User: The target is a macro domain-containing protein from Gammaproteobacteria.

Target sequence: MLDVIHDDIFSTEVDAIVNPANVSLLRGGGLCGVIHKRAGIELENECKTIGRQEYGDVVITPSFGLSNCKHIIHACGPRWLDGKRGEVEQLELVHQNIMHIAYDNGLTSIAIPAISTGIYRFPVDQAAQIAITAIARQQQTKPIHVYFVLNELDKFNVYQAYKNQISVNCL

Starting minibinder: NPILKQVNGPTGYGVEKAVRQAKRLLARGKISPEEYRELVRQIEQKAAELSPEMLEVFREALAAR

Modelled complex:
């Protein structure tokens, strides 16, 4: 029900991929920029109609030009400043809301990148612990297959270590 | 209306978010008080159509700050 994969998120076959979105929902840098480029202009036009979000919010759209998924979940993760401005709570909240919107839309599989750990500078160790714990806690009787997909080996190793830690503690 | 499209259940996130967004639009002057009341009424109607539980989520979200 929760796997960590060292791969390209566009190589996954899932009901939805998660876009590490900015609060404008418009094309940004990093993975967000690549998602918009691959999905095409129709995605940006859709996001314009939805409008500005708050940190911790998510929205769902069609996948448009992406062929590996049916939907995109746009997740507005926090920017890290000093950890004293609610960044931890906002990252937890955005992962909770990814699961809420996935359940509300009948999704059975999702791929999640390392939200907020790129340009937004969220420390990777803390981000992995928060993300994995929040996702595991939000699983219901009918579980969603969640894949944390990391293309950078160092982030993959951190996420995998926390996933392994949760599995041992549950046994 | 984009806000109404996101109203869904059963988790309640879509209902809660829709109310919060309506309040934000009013507070920022993006919609009039009349437009706000109509939007809130439409969110309430969709929540009621989903379930009694979603209508309760609506009421809690409306009462919150």
């Amino acid at each position: 029900m929760l796997d960590v994969i060292h791969d390209d998120i566009f190589s996954t076959e899932v009901d939805a991929i998660v876009n590490p979105a900015n609060v404008s929902l418009l094309r940004g840098g990093g993975l967000c920029g690549v998602i918009h480029k691959r999905a095409g202009i129709e995605l940006e036009n859709e996001c314009k109609t939805i409008g500005r979000q708050e940190y911790g919010d998510v929205v769902i759209t069609p996948s448009f030009g992406l062929s590996n998924c049916k939907h995109i979940i746009h997740a507005c993760g926090p920017r890290w400043l000093d950890g004293k401005r609610g960044e931890v709570e906002q990252l937890e909240l955005v992962h909770q809301n990814i699961m809420h919107i996935a359940y509300d839309n009948g999704l059975t599989s999702i791929a999640i990148p390392a939200i907020s750990t790129g340009i937004y500078r969220f420390p990777v160790d803390q981000a992995a612990q928060i993300a994995i714990t929040a996702i595991a806690r939000q699983q219901q009787t009918k579980p969603i297959h969640v894949y944390f997909v990391l293309n950078e080996l160092d982030k993959f190793n951190v996420y995998q270590a926390y996933k392994n830690q949760i599995s041992v503690n549950c046994l | 209306n984009p806000i109404l499209k996101q109203v869904n259940g059963p988790t309640g996130y879509g209902v809660e978010k829709a109310v919060r967004q309506a309040k934000r639009l009013l507070a920022r002057g993006k919609i009039s008080p009349e437009e706000y009341r109509e939007l809130v009424r439409q969110i309430e109607q969709k929540a009621a159509e989903l379930s009694p539980e979603m209508l309760e989520v609506f009421r809690e979200a409306l009462a919150a700050r």

Model: All structures and binding effects here are computed predictions that would need testing by experiment.

User: With Lys5Arg and Gln21Ile, would the binder hold the target more firmly?

Model: Yes, far more firmly, by prediction. Binder Lys5 has no stable contact, whereas Arg5 forms a salt bridge with target Glu46 and rests against Thr61 and Pro62. Binder Gln21 only grazes target Arg52 and Gln53, while Ile21 finds a hydrophobic partner in target Ile50. Either swap could drive the gain, and both carry forward.

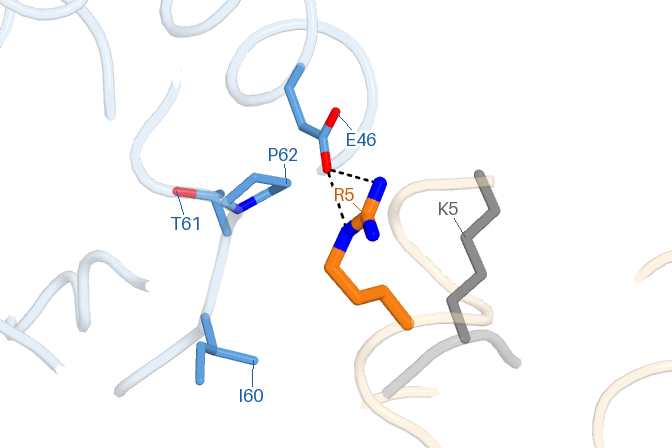
Lys5Arg, old side chain gray and new orange, with target Glu46, Ile60, Thr61 and Pro62 in blue. Each close-up shows one of several predicted models, with close polar atoms joined by dashes; a bond that most other predictions lack is treated as absent in the text.

User: Do Pro10Ser and Glu49Ala compromise recognition of the target?

Model: No, predicted recognition is about the same. Binder Pro10 skims target Asp104; Ser10 and neighboring Gly9 hydrogen-bond to it through their backbones, without evident benefit. Binder position 49 has no lasting contact either way. Neither swap is kept.

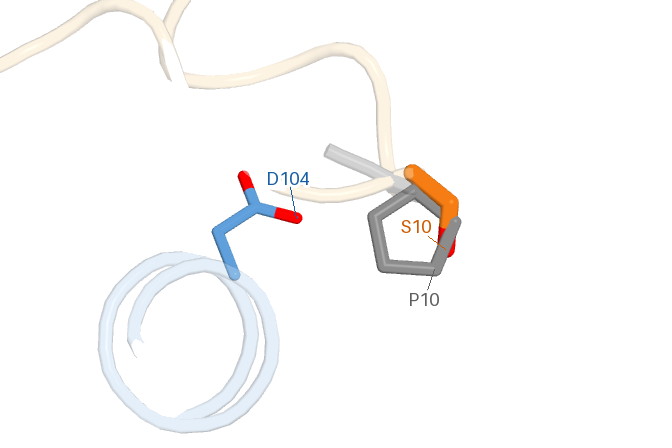
Pro10Ser beside target Asp104.

User: Would Arg5Phe, Gln6Val, Thr11Val and Arg20Ala be worth keeping?

Model: No, predicted binding declines sharply, and the candidate cannot be placed reliably. Valine lacks the polar groups that binder Gln6 and Thr11 offer to target Ile60's backbone and Asp104, which may matter. Binder Ala20 also cannot keep the salt bridge to target Asp57.

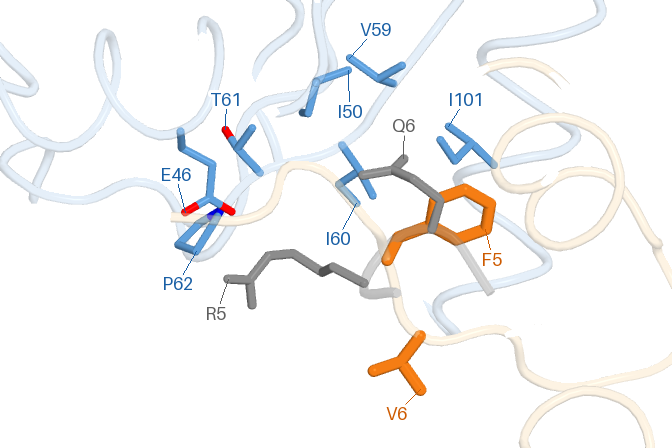
Arg5Phe and Gln6Val overlaid on the earlier pose, near target Val59, Ile60 and Pro62.

User: Would Pro2Asn, Gln6Tyr, Lys17His and Arg28Gln hurt the binder's grip?

Model: Yes, they should weaken it greatly in the model. Binder Asn2 gains hydrogen bonds to target Glu46 and Thr49 but loses proline's packing against Ile50. Binder Tyr6 and Gln28 lose bonds to the target backbone, and His17 gains one but gives up the salt bridge to target Asp57. The losses apparently dominate.

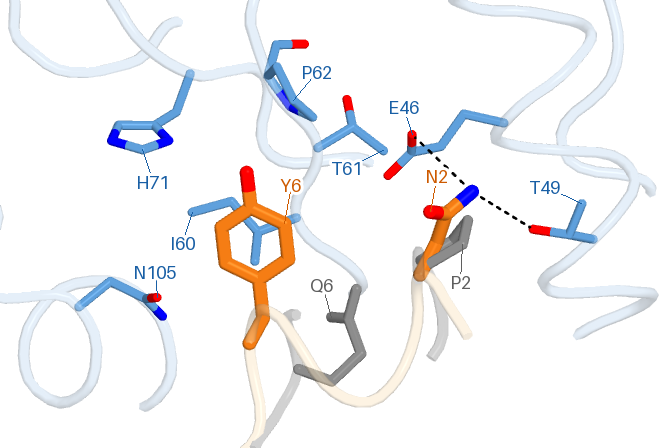
Gln6Tyr and Pro2Asn with target Glu46, Thr49, Ile60 and Pro62.

User: Would Arg5Phe, Pro10Ser, Lys17Gln and Glu56Ala make the binder better?

Model: Probably, yes: predicted binding improves, making this the best design so far. Binder Phe5 gives up the salt bridge to target Glu46 but spreads across Ile60, Thr61, Pro62 and His71, a patch that plausibly suits a ring. Binder Gln17 trades its salt bridge for a hydrogen bond to target Val58's backbone. Binder Gly9 and Ser10 bond to target Asp104, while Ala56 makes no stable contact. No swap earns sole credit, and all four carry forward.

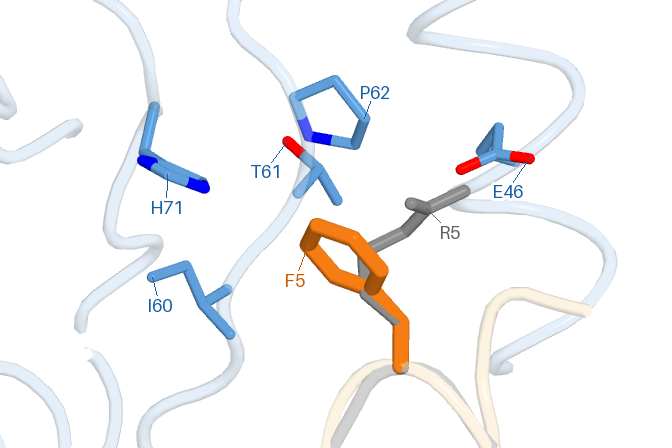
Arg5Phe with target Glu46, Ile60, Thr61, Pro62 and His71.

User: With Asn8Tyr and Leu25Met, would the binder hold on more firmly?

Model: No, far less firmly, by prediction. Binder Tyr8 lies against target Asp104 and Asn105 but loses asparagine's hydrogen bond to the latter. Binder position 25 stays peripheral, while Gln17, Arg24 and Arg28 lose packing, suggesting a shift along the first helix.

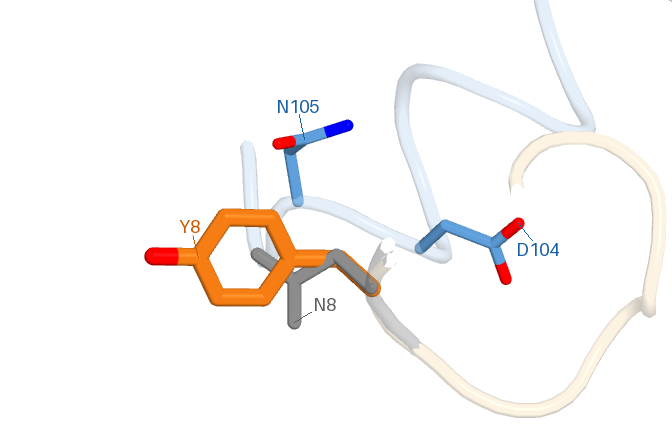
Asn8Tyr beside target Asp104 and Asn105.

User: Do Gln6Arg, Gly14Ala, Ile21Gly and Leu25Met compromise recognition?

Model: Yes, severely in the prediction, which yields no dependable complex. Binder Gly21 has no side chain to cover target Ile50 and may loosen the helix. Binder Ala14 might crowd the spot where glycine's backbone bonds to target Asp104.

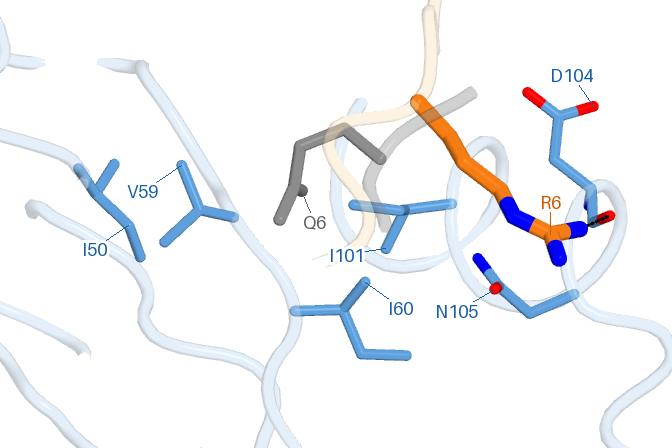
Gln6Arg with target Val59, Ile60, Ile101 and Asp104.

User: If Pro2Leu, Gln6Asn, Asn8Asp and Ser10Lys were adopted, would they be worth keeping?

Model: No, computed binding falls steeply, and the binder's placement is uncertain. Its shorter Asn6 may not reach target Ile60's backbone, and its Asp8 would put a negative charge beside target Asp104.

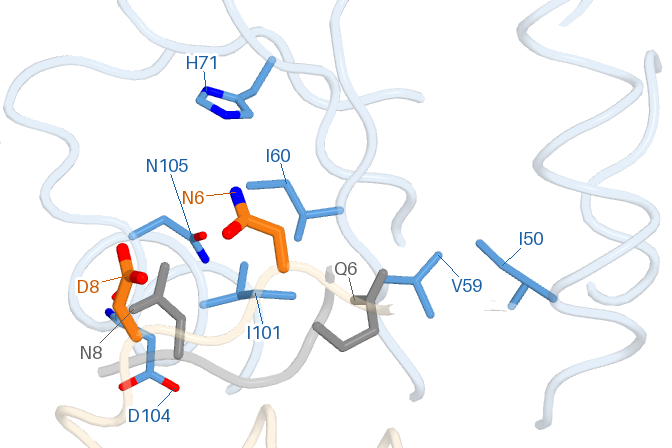
Gln6Asn and Asn8Asp overlaid on the earlier pose, near target Ile60, Asp104 and Asn105.

User: Would Gln6Pro and Gln17Leu hurt the grip?

Model: Yes, a large loss is expected, with no trustworthy bound structure. Both binder glutamines touch target Val59 and hydrogen-bond to the backbone of its strand. Neither new side chain can make those bonds, a likely cost.

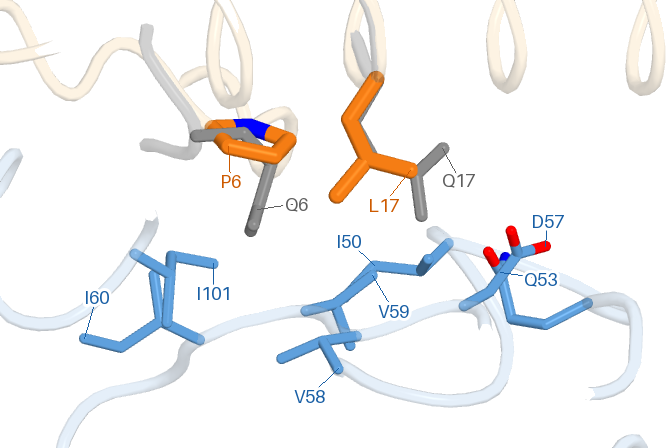
Gln17Leu and Gln6Pro overlaid on the earlier pose, near target Gln53, Val58, Val59 and Ile60.

User: Would Ile3Glu, Tyr13Ala, Ile21Asp and Arg28His make the binder better?

Model: Probably not; the prediction looks far worse and leaves the new contacts unresolved. Binder Ala13 removes the ring lying against target Val58, Asn97, His100 and Ile101, while binder Asp21 would face hydrophobic target Ile50 with a charge. Both could contribute.

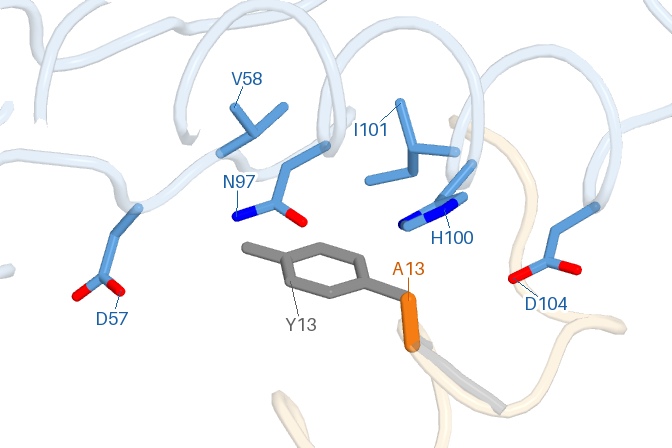
Tyr13Ala overlaid on the earlier pose, near target Val58, Asn97, His100 and Ile101.

User: With Asn8Arg and Tyr13Gln, would the hold be firmer?

Model: No, it is predicted to be less firm. Binder Arg8 still bonds to target Asn105, and binder Gln13 to target Val58's backbone, but of tyrosine's packing partners only His100 remains. Binder Gly9 and Gln17 also lose hydrogen bonds. Preserving tyrosine's bond without its ring may not be enough.

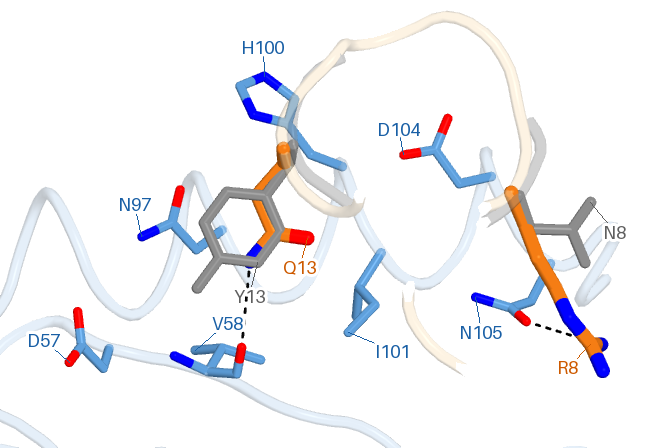
Tyr13Gln and Asn8Arg with target Val58, His100, Asp104 and Asn105.

User: Do Phe5Asp, Ser10Ala, Arg24Gln and Arg28Glu compromise recognition?

Model: Yes, modelled recognition suffers badly, and no clear binding mode emerges. The binder loses Phe5's ring and the charge that pairs Arg24 with target Glu54 and Asp57. Its new Asp5 might also repel target Glu46.

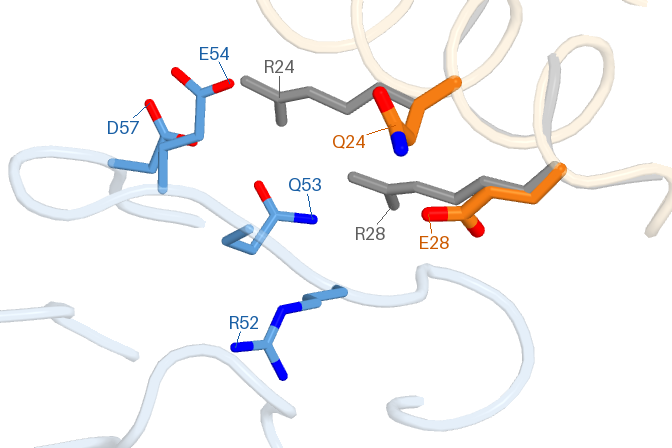
Arg24Gln and Arg28Glu overlaid on the earlier pose, near target Arg52, Glu54 and Asp57.

User: Would Ile3Tyr, Gln6Ile, Thr11Val and Tyr13Val be worth adopting?

Model: No, predicted binding drops heavily, without a reliable arrangement to inspect. Binder positions 6, 11 and 13 all lose side-chain hydrogen-bonding groups, probably sacrificing links to target Ile60, Asp104 and Val58, respectively.

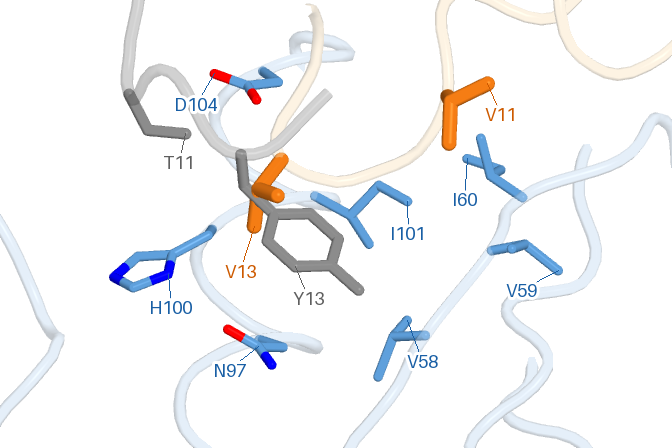
Tyr13Val and Thr11Val overlaid on the earlier pose, near target Val58, His100 and Asp104.

User: Would Phe5Met, Gln6Ala, Gly12Gln and Tyr13Arg hurt the grip?

Model: Yes, much weaker binding is predicted, and where the candidate sits is unclear. Removing both aromatic rings from the binder's interface, along with Gln6's amide, plausibly strips away much of its hold on the target strand.

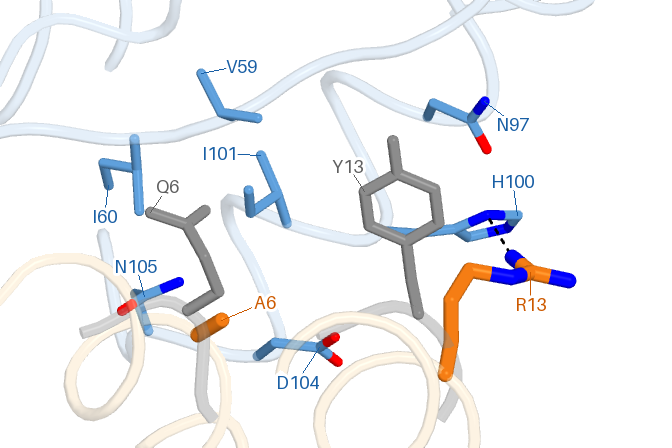
Tyr13Arg and Gln6Ala with target Val59, Ile60, His100 and Ile101.

User: Would Ile3Asn, Thr11Ala, Ile21Leu and Arg28Leu improve the binder?

Model: Probably not; it looks far worse, with no convincing modelled fit. Binder Ala11 lacks the hydroxyl for target Asp104, and binder Leu28 cannot replace arginine's bond to target Arg52's backbone. Changing the isoleucines may also disturb packing against target Thr49 and Ile50.

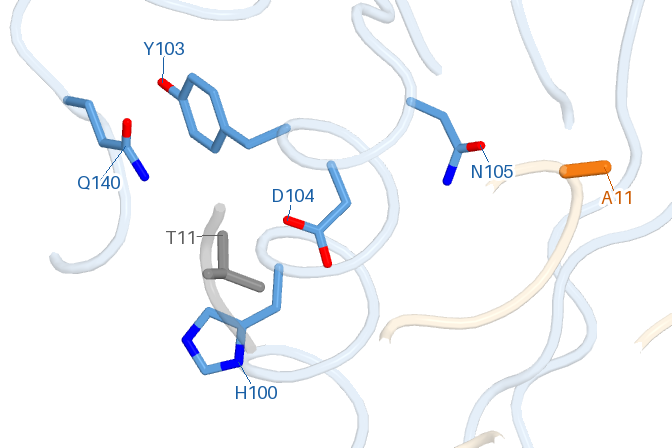
Thr11Ala overlaid on the earlier pose, near target His100, Tyr103 and Asp104.

User: With Gln17Lys and Ile21His, would the binder hold more firmly?

Model: No, far less firmly in the model, despite new polar contacts. Binder Lys17 and Arg20 form salt bridges with target Asp57, though position 17 loses its bond to target Val58. Binder His21 still touches target Ile50 and bonds to its backbone and to Gln53, which loses its bond from binder Arg24. Since the binder tolerates Lys17 in earlier designs, the more polar residue at 21 is the likelier cause.

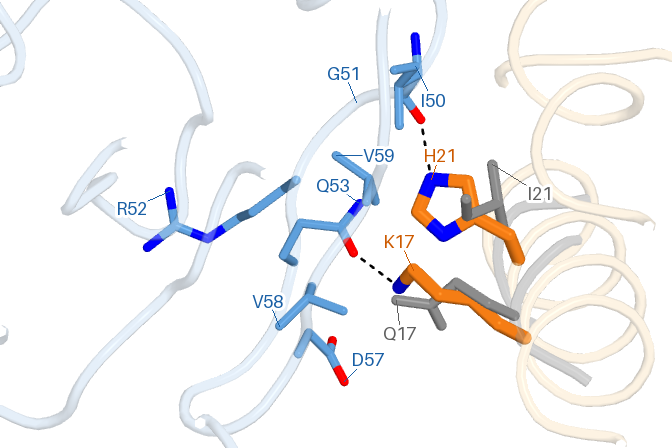
Gln17Lys and Ile21His with target Ile50, Gln53, Asp57 and Val58.

User: Do Ser10Asn and Ile21Phe compromise recognition?

Model: Yes, predicted recognition is far poorer, with no settled placement. Binder Ser10 bonds through its backbone, which asparagine could also do, so the bulk of Phe21 against target Ile50 is the stronger suspect, though it is not tested alone.

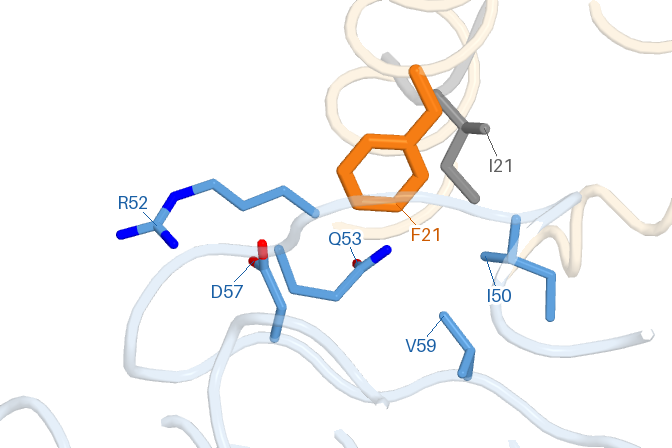
Ile21Phe with target Ile50, Gln53 and Val59.

User: If Gly14Leu and Arg28Lys were adopted, would they be worth keeping?

Model: No, computed binding declines greatly, and the bound geometry is uncertain. Leucine may not fit where binder Gly14 approaches target Asp104. Binder Lys28 keeps the charge but may miss arginine's bond to target Arg52's backbone.

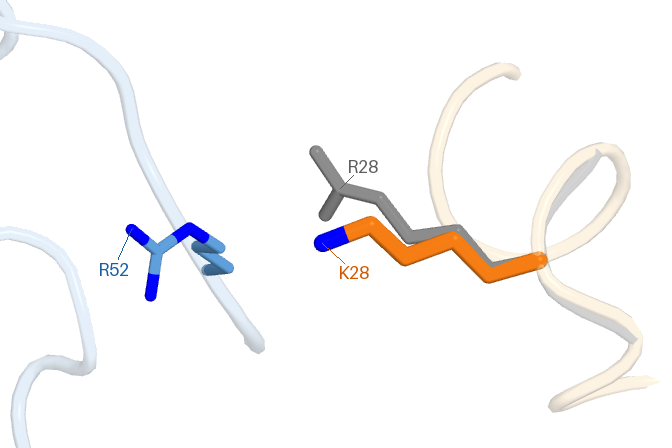
Arg28Lys overlaid on the earlier pose, beside target Arg52.

User: Which design comes out best, and what does this target want?

Model: The best carries Lys5Phe, Pro10Ser, Lys17Gln, Gln21Ile and Glu56Ala relative to the start. It is predicted to bind far better, with a confidently modelled interface.

Final sequence: NPILFQVNGSTGYGVEQAVRIAKRLLARGKISPEEYRELVRQIEQKAAELSPEMLAVFREALAAR

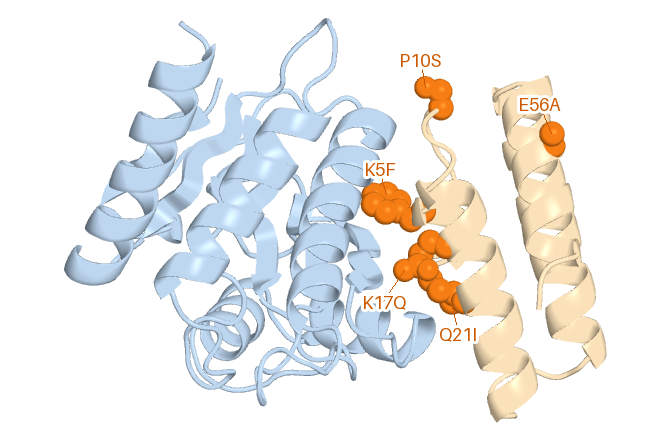
The final complex, target pale blue and binder pale orange, with side chains changed from the start as orange spheres.

The predictions favor a binder whose opening loop and first helix combine fitted packing with hydrogen bonds, though grouped swaps leave individual roles inferred. For packing, they favor aromatic binder residues at 5, against target Ile60 to Pro62 and His71, and at 13, against target Val58, His100 and Ile101, plus binder Ile21 and Pro2 around target Ile50.

For polar contacts, they favor binder glutamines at 6 and 17 to reach the target strand's backbone, and binder Asn8, Thr11 and a small Gly14 around target Asp104 and Asn105. Binder Arg24 supplies positive charge for target Glu54 and Asp57, and binder Arg28 bonds to target Arg52's backbone.

They argue against replacing the binder's Gln6, Thr11 or Tyr13, enlarging Gly14, putting polar or bulky residues at 21, or bringing acidic side chains near the target's own.